A minibinder against a copper-transporting P-type ATPase

The surface covered by this binder lay near the C-terminal end of the target sequence, taken from a copper-transporting P-type ATPase of Pseudomonadota. It comprised a helix rich in small side chains, with a glutamate near each end, then a proline-containing loop and a short strand. The binder, 85 residues long, laid two helices across it.

Target sequence: MYQLQVENMSCGHCVGSVTKAVQAIDPQAQVQIDLASKRVTVESPAELGAISAAIVEAGFPVTSAQ

Starting binder: SEEEERQAYIAGLKQFRRIQRENLRVAQRRLARLTRELAAAIGAGSSGEVIDDLIEKVEQTILTIAITKRTLARIERELREAESQ

Modelled complex:
């Protein structure tokens, strides 16, 4: 399970965009997004770096990841 | 032990530094791509809605680059402090 802090999730489509970016890496990934805390939780065997890069590629900076 | 915890903290920071360095490359490539798309859309006479959308994405990506650079600077400071103890 990964927990990422993600910025710029202020738009109405941000949850869908982040979820799609992660699922492009792992279609079976389980993604939970809390807009208030800016936390993205990902359950996936994929590498954390690949998940993080996919989120950034979609336009959302990652400020912590664990 | 405190030393084991300190070393684990350092290792985690180094891992995240590697991730952020790649994230910076990703964001920089995205900016270059979006800039080309914006220029092409202007040249093709695209609608104002299309152009405004691309401008917003360019601005978002510039901000992402700035945030990523600040995060890298923070990681470097934390590493210096942790490794100096």

All structures and outcomes described here were computed predictions, and none was measured at the bench.

On the binder's first helix, Phe16 rested on the target's strand and Gln20 reached the loop, while Ile19, Asn23, Val26, Arg30 and Arg33 followed the target's helix. From the second helix, Gln60, Thr64 and Ile67 met the loop, and Thr71 and Arg74 met the strand. Each new design was made from the best so far, the working design, and compared with it.

With tyrosine in place of the binder's Arg30, the complex showed greatly impaired predicted binding. Arginine had hydrogen-bonded to the backbone of target Glu57, near the end of the helix, where exposed carbonyls suit a positively charged donor. With tyrosine the binder could not be placed reliably, perhaps because a rigid, neutral ring could not fill that role.

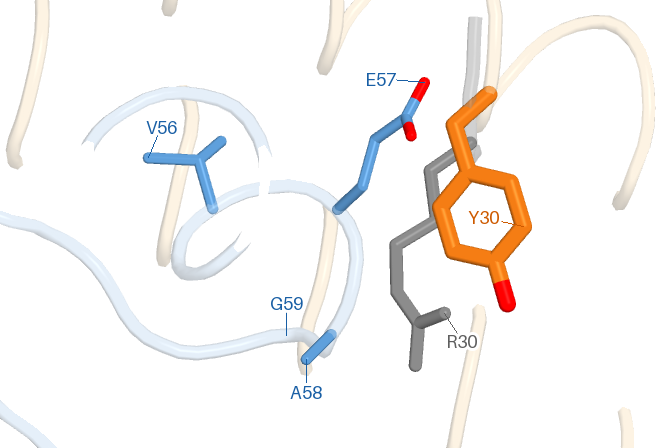
Tyrosine (orange) in place of Arg30 (gray), with target Val56, Glu57, Ala58 and Gly59 in blue. These views use one predicted model apiece and draw its polar contacts as dashes; only those that persist from model to model count as bonds in the text.

The design with asparagine in place of Gln20 and leucine in place of Asn23 was predicted to perform far worse than the working design. Gln20 had hydrogen-bonded to the backbone of target Val62, and Asn23 had bonded to target Ser52 while leaning on Val56. No dependable arrangement emerged. Leucine's side chain cannot hydrogen-bond and asparagine has less reach than glutamine, but either mutation could have been responsible.

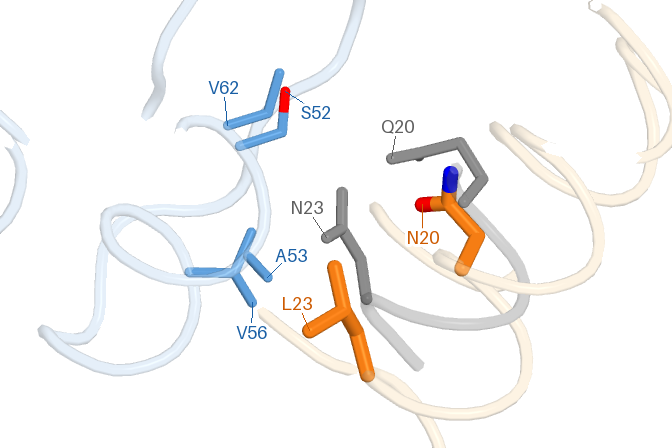
Asparagine in place of Gln20 and leucine in place of Asn23, with target Ser52, Ala53, Val56 and Val62.

Alanine in place of Val26 gave a much worse predicted binder. Valine had sat against target Val56 and Glu57, and with alanine the binder's position became uncertain. Removing two methyl groups probably left that part of the target's helix poorly covered.

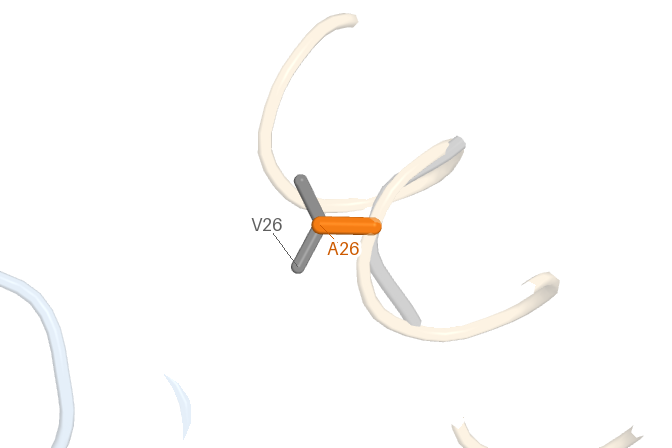
Alanine in place of Val26, with the earlier binder overlaid on the new pose.

Lysine went in place of Arg30, and computed binding was sharply diminished. The positive charge remained, yet no convincing complex formed. The bond to the backbone of target Glu57 may therefore have depended on arginine's reach and its several hydrogen-bond donors. The starting sequence remained the working design.

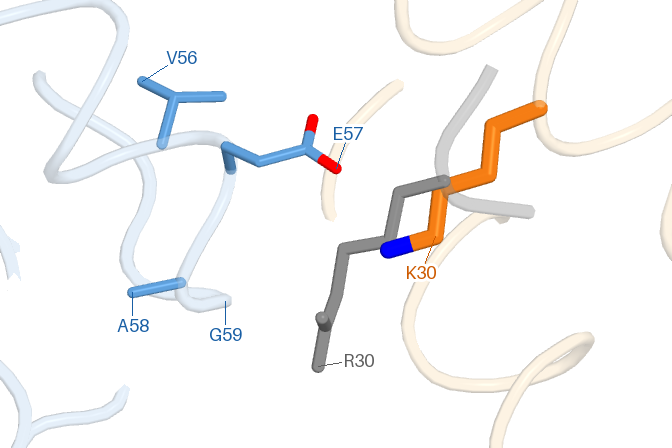
Lysine in place of Arg30, beside target Val56 through Gly59.

With arginine in place of Glu22, the complex showed improved predicted binding. Glutamate had made no lasting contact, whereas arginine formed a salt bridge with target Glu47 and lay against Ala53. Reversing the charge plausibly turned a repulsion into an attraction at this end of the target's helix. Arg22 was carried forward.

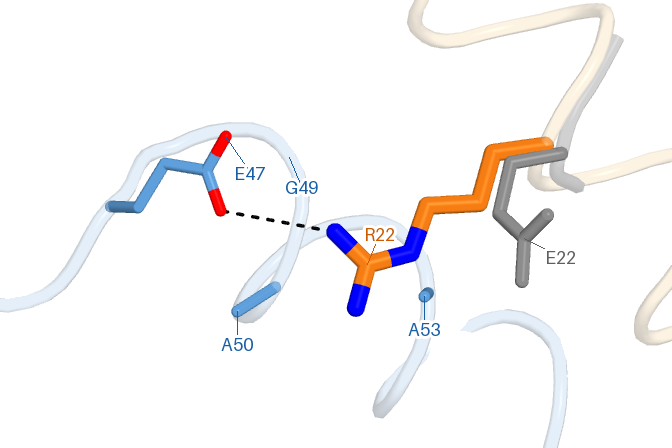
Arginine in place of Glu22, with target Glu47, Gly49, Ala50 and Ala53.

The design with tyrosine in place of both Phe16 and Asn23 fared far worse in prediction than the working design. Phe16 had covered target Thr63, Ser64 and Ala65. Asn23 had touched target Val56 and hydrogen-bonded to Ser52 and, by now, the backbone of Ala53. The mutant had no trustworthy placement. A ring may have been too large for the asparagine's site, though the two mutations were not separated.

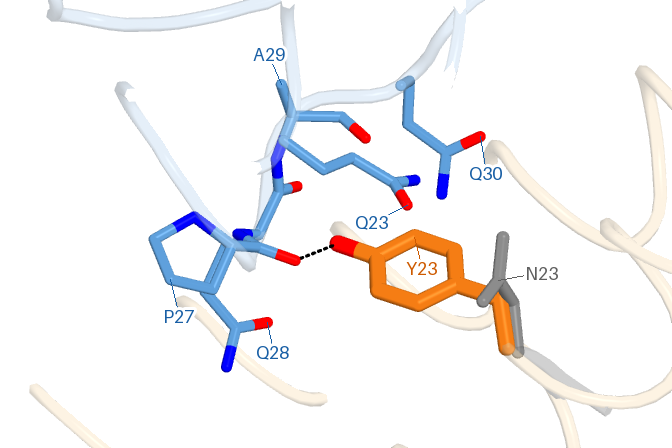
Tyrosine in place of Asn23, with the earlier binder overlaid on the new pose and target Gln23 and Pro27 through Gln30 drawn.

Lysine in place of Ile67 made a much poorer binder by prediction. Like isoleucine, it touched target Pro61, and it added a salt bridge to target Glu7, but the binder's Arg74 lost its hydrogen bond to the backbone of target Thr63. The new ion pair apparently could not repay that loss, or the cost of holding a charge beside the nonpolar proline ring.

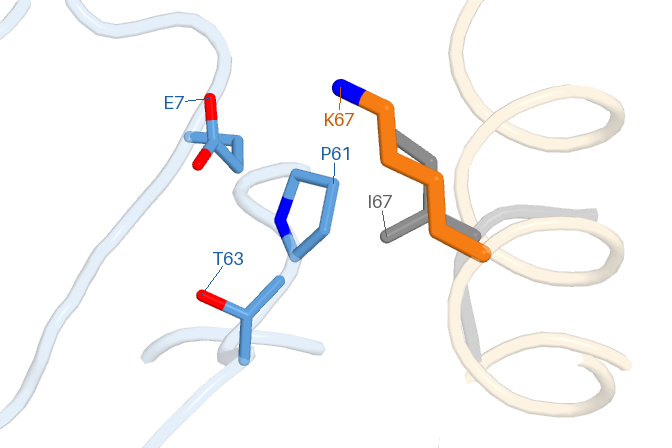
Lysine in place of Ile67, with target Glu7, Pro61 and Thr63.

Methionine went in place of Gln15 and isoleucine in place of Val26, and modelled binding fell steeply. Gln15 had only grazed target Leu48, while Val26 had been seated on target Val56 and Glu57. The new complex was poorly defined. One extra carbon at position 26 might have crowded a close fit, but the methionine could not be excluded.

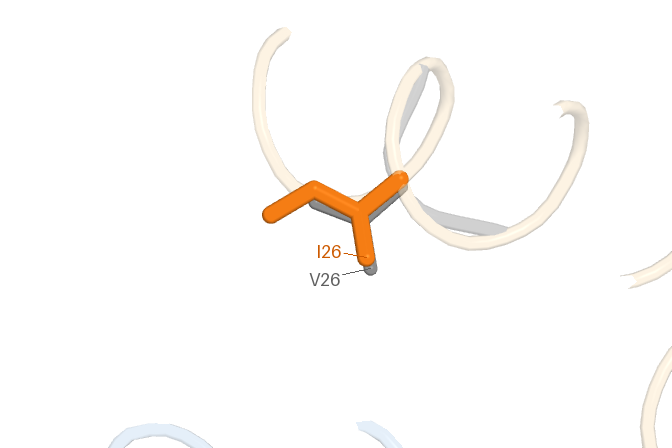
Isoleucine in place of Val26, with the earlier binder superimposed on the new pose.

With asparagine in place of Arg30, predicted binding was severely impaired, and the binder had no clear resting place. Asparagine can donate a hydrogen bond but was probably too short to reach the backbone of target Glu57. Aromatic, charged and small polar replacements had now all fallen well short of arginine.

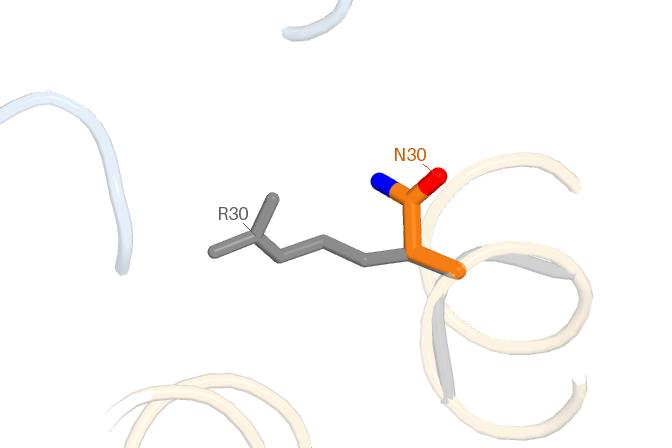
Asparagine in place of Arg30, with the earlier binder overlaid on the new pose.

The design with tryptophan in place of Gln20 was computed to perform far worse than the working design. Glutamine had bonded to the backbone of target Val62, and with tryptophan no reliable complex was found. The large indole may simply not have fitted so close to the target's main chain.

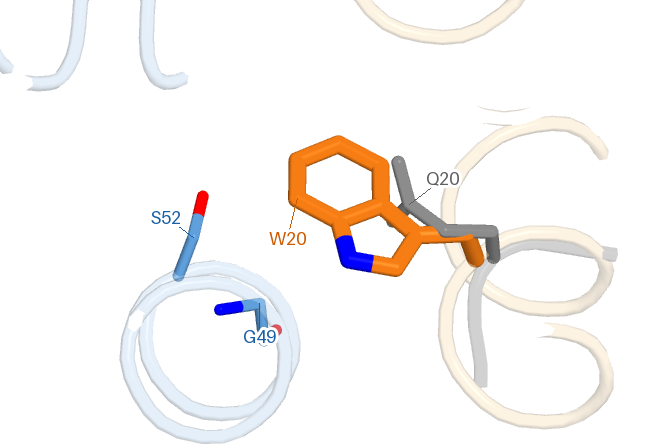
Tryptophan in place of Gln20, with the earlier binder overlaid on the new pose and target Gly49 and Ser52 drawn.

Serine in place of Arg22 produced a much weaker predicted binder, with no settled position on the target. Short and uncharged, serine could not reproduce the salt bridge to target Glu47 and was unlikely to cover Ala53, which probably contributed to the decline.

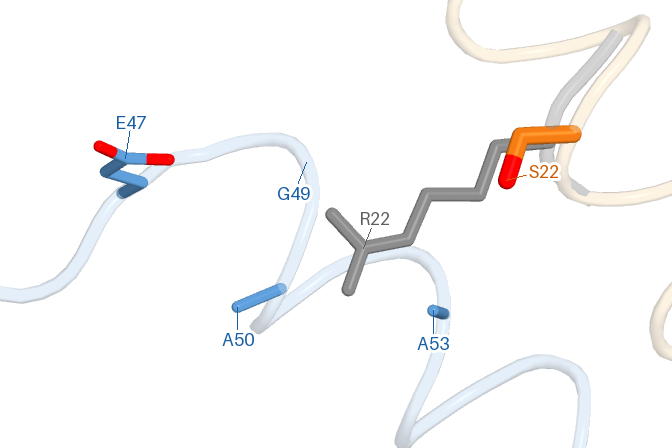
Serine in place of Arg22, with target Glu47, Gly49, Ala50 and Ala53.

Threonine went in place of Ile67, and predicted binding was enhanced. Both residues rested on target Pro61, so the contacts did not explain the gain. Threonine keeps the branched shape with less bulk and an added hydroxyl, which may have suited a partly exposed site. Thr67 joined Arg22 in the working design.

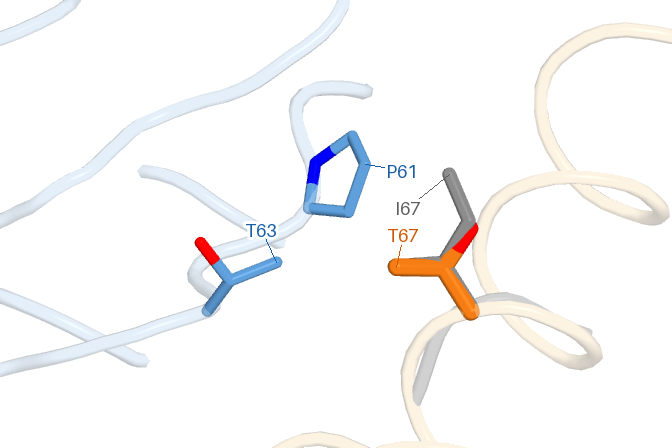
Threonine in place of Ile67, with target Pro61 and Thr63.

With valine in place of Thr64, the complex showed essentially unchanged computed binding. Threonine had touched only target Pro61, while valine also reached Gly59 and Phe60, and the binder's Arg30 settled against target Glu57. Exchanging a hydroxyl for a methyl thus broadened the packing without a clear benefit, and the working design kept Thr64.

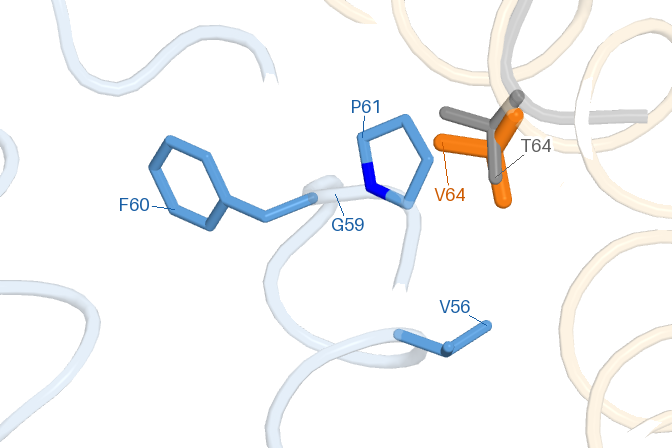
Valine in place of Thr64, with target Val56, Gly59, Phe60 and Pro61.

The design with leucine in place of Phe16 was predicted to perform worse than the working design. The ring had spanned target Thr63, Ser64 and Ala65, but leucine reached only Ser64. Target Gly49 now met the binder's Arg22 instead of Ile19, and Arg74 lost its bond to the backbone of target Thr63. A broad, flat side chain seemed better at seating the binder along the strand.

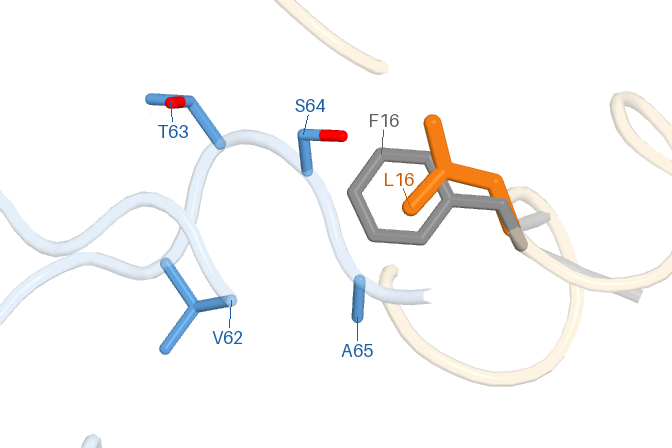
Leucine in place of Phe16, beside target Val62 through Ala65.

Tryptophan in place of Thr67, with glutamine in place of Thr71, gave a far worse modelled binder. Tryptophan gave up the contact with target Pro61 and found no steady substitute, while glutamine only brushed target Thr63, as threonine had by then. Arg74 again lost its backbone bond, and target Gly49 again passed from Ile19 to Arg22. Added bulk may have displaced the second helix, though neither mutation was tested alone.

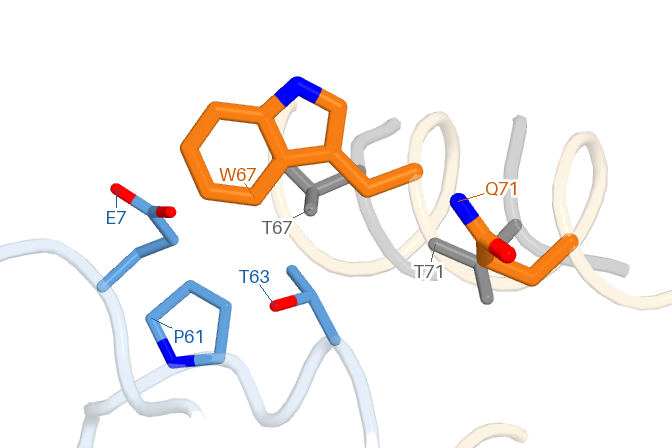
Tryptophan in place of Thr67 and glutamine in place of Thr71, with target Glu7, Pro61 and Thr63.

Methionine went in place of Arg22, and expected binding was greatly diminished. Arginine had paired with target Glu47 and lain across Ala50 and Ala53, whereas methionine left the complex unresolved. As it offered length without charge, this result and the serine one pointed to the salt bridge. That was not a full explanation, since the starting binder had docked with glutamate here.

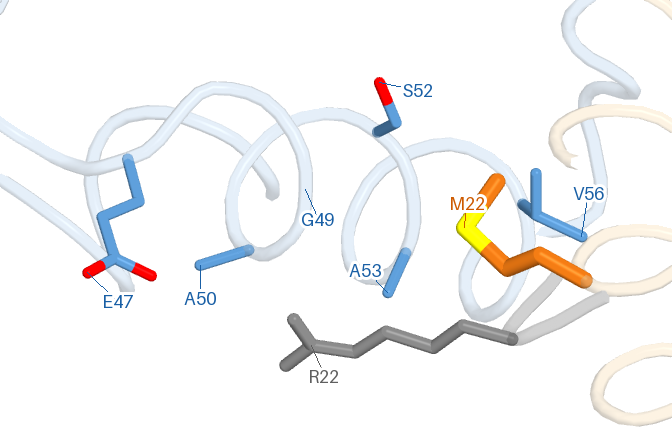
Methionine in place of Arg22, with target Glu47, Gly49, Ala50, Ser52, Ala53 and Val56.

With leucine in place of Gln20 and valine in place of Thr64, the complex showed improved predicted binding. Leucine gave up the backbone bond to target Val62 and only skimmed that residue, and Asn23 lost its bond to the backbone of target Ala53. Valine again covered target Gly59, Phe60 and Pro61, and Arg30 again closed against target Glu57.

Since valine alone had changed little, leucine appeared to make the difference, by itself or in partnership with valine. The contacts did not show why, although leucine favors helices and is cheaper to shield from water than an amide. Both mutations were carried forward.

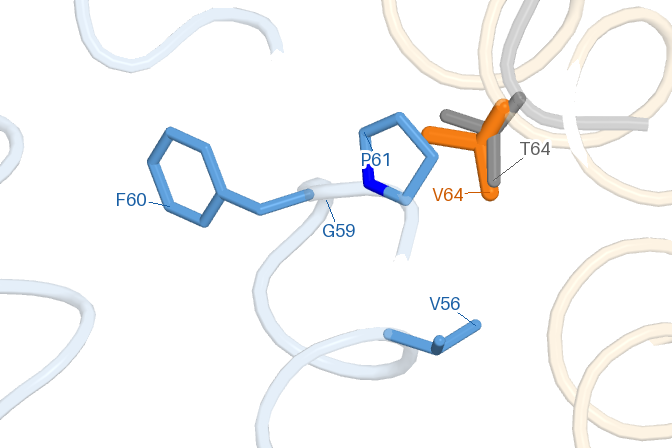
Valine in place of Thr64, beside target Val56, Gly59, Phe60 and Pro61.

The design with histidine in place of Ile19 and methionine in place of Val64 did far worse in prediction than the working design. Ile19 had lain on target Leu48 and Gly49, and Val64 on the target's loop, but the mutant could not be docked with any certainty. A polar ring on a nonpolar patch, a long side chain in a compact site, or both could have been the cause.

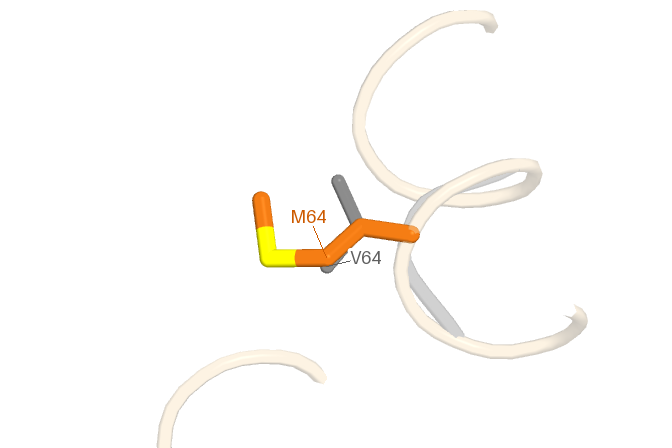
Methionine in place of Val64, with the earlier binder superimposed on the new pose.

Proline in place of Glu2, with leucine in place of Gln15, made a much worse predicted binder. Position 2 had no persistent contact before or after, and position 15 lost only a glancing touch on target Leu48. The contacts did not account for so large a drop.

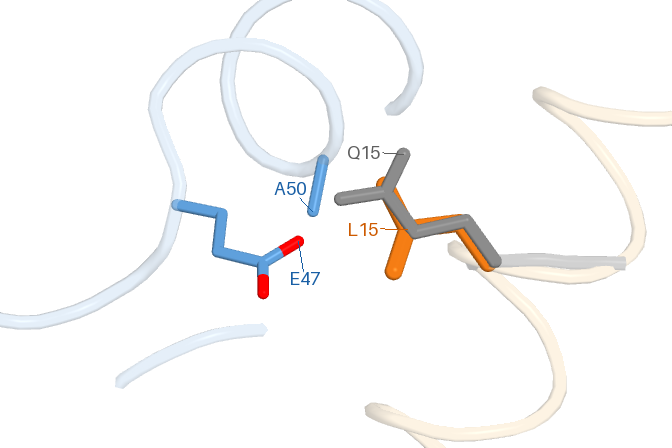
Leucine in place of Gln15, with the earlier binder overlaid on the new pose and target Glu47 and Ala50 drawn.

The best design overall carried leucine in place of Gln20, arginine in place of Glu22, valine in place of Thr64 and threonine in place of Ile67. It was predicted to bind far better than the start, and its interface was modelled with confidence.

Final binder: SEEEERQAYIAGLKQFRRILRRNLRVAQRRLARLTRELAAAIGAGSSGEVIDDLIEKVEQTILVIATTKRTLARIERELREAESQ

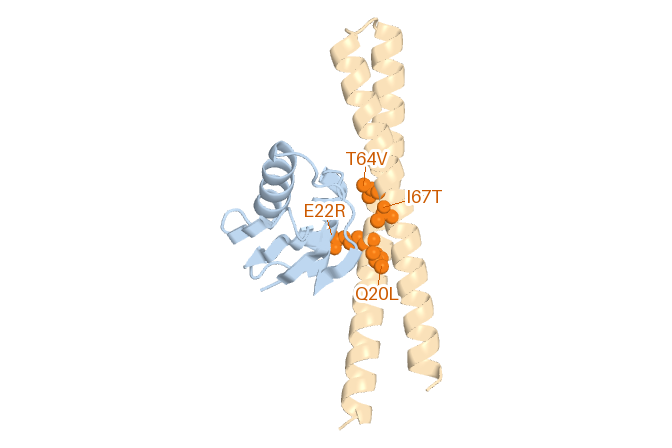
The whole final complex, with the target pale blue, the binder pale orange and the side chains that differ from the start as orange spheres.

Along the target's helix, the predictions favored a binder with arginines facing both glutamates: Arg22 paired with Glu47, Arg33 paired with Glu57, and Arg30 bonded to the Glu57 backbone, where even lysine was no substitute. The packing along this helix came from the binder's nonpolar Ile19 and Val26, with compact Asn23 bonding to target Ser52. Over the target's loop, they favored small branched residues at binder positions 64 and 67 around Pro61, and leucine at 20 when accompanied by Val64. On the strand they favored the flat ring of Phe16 and an intact bond from Arg74 to the backbone of target Thr63.

The predictions disfavored neutral replacements for Arg22, every tested replacement for Arg30, smaller side chains at 16 or 26, tryptophan at 20 and lysine at 67. Paired mutations suggested, less certainly, avoiding a polar ring at 19, added bulk at 23, 26, 64, 67 or 71, and nonpolar replacements for Gln15. Side chains that fitted this surface and preserved its main contacts were a better guide to predicted binding than added contacts alone.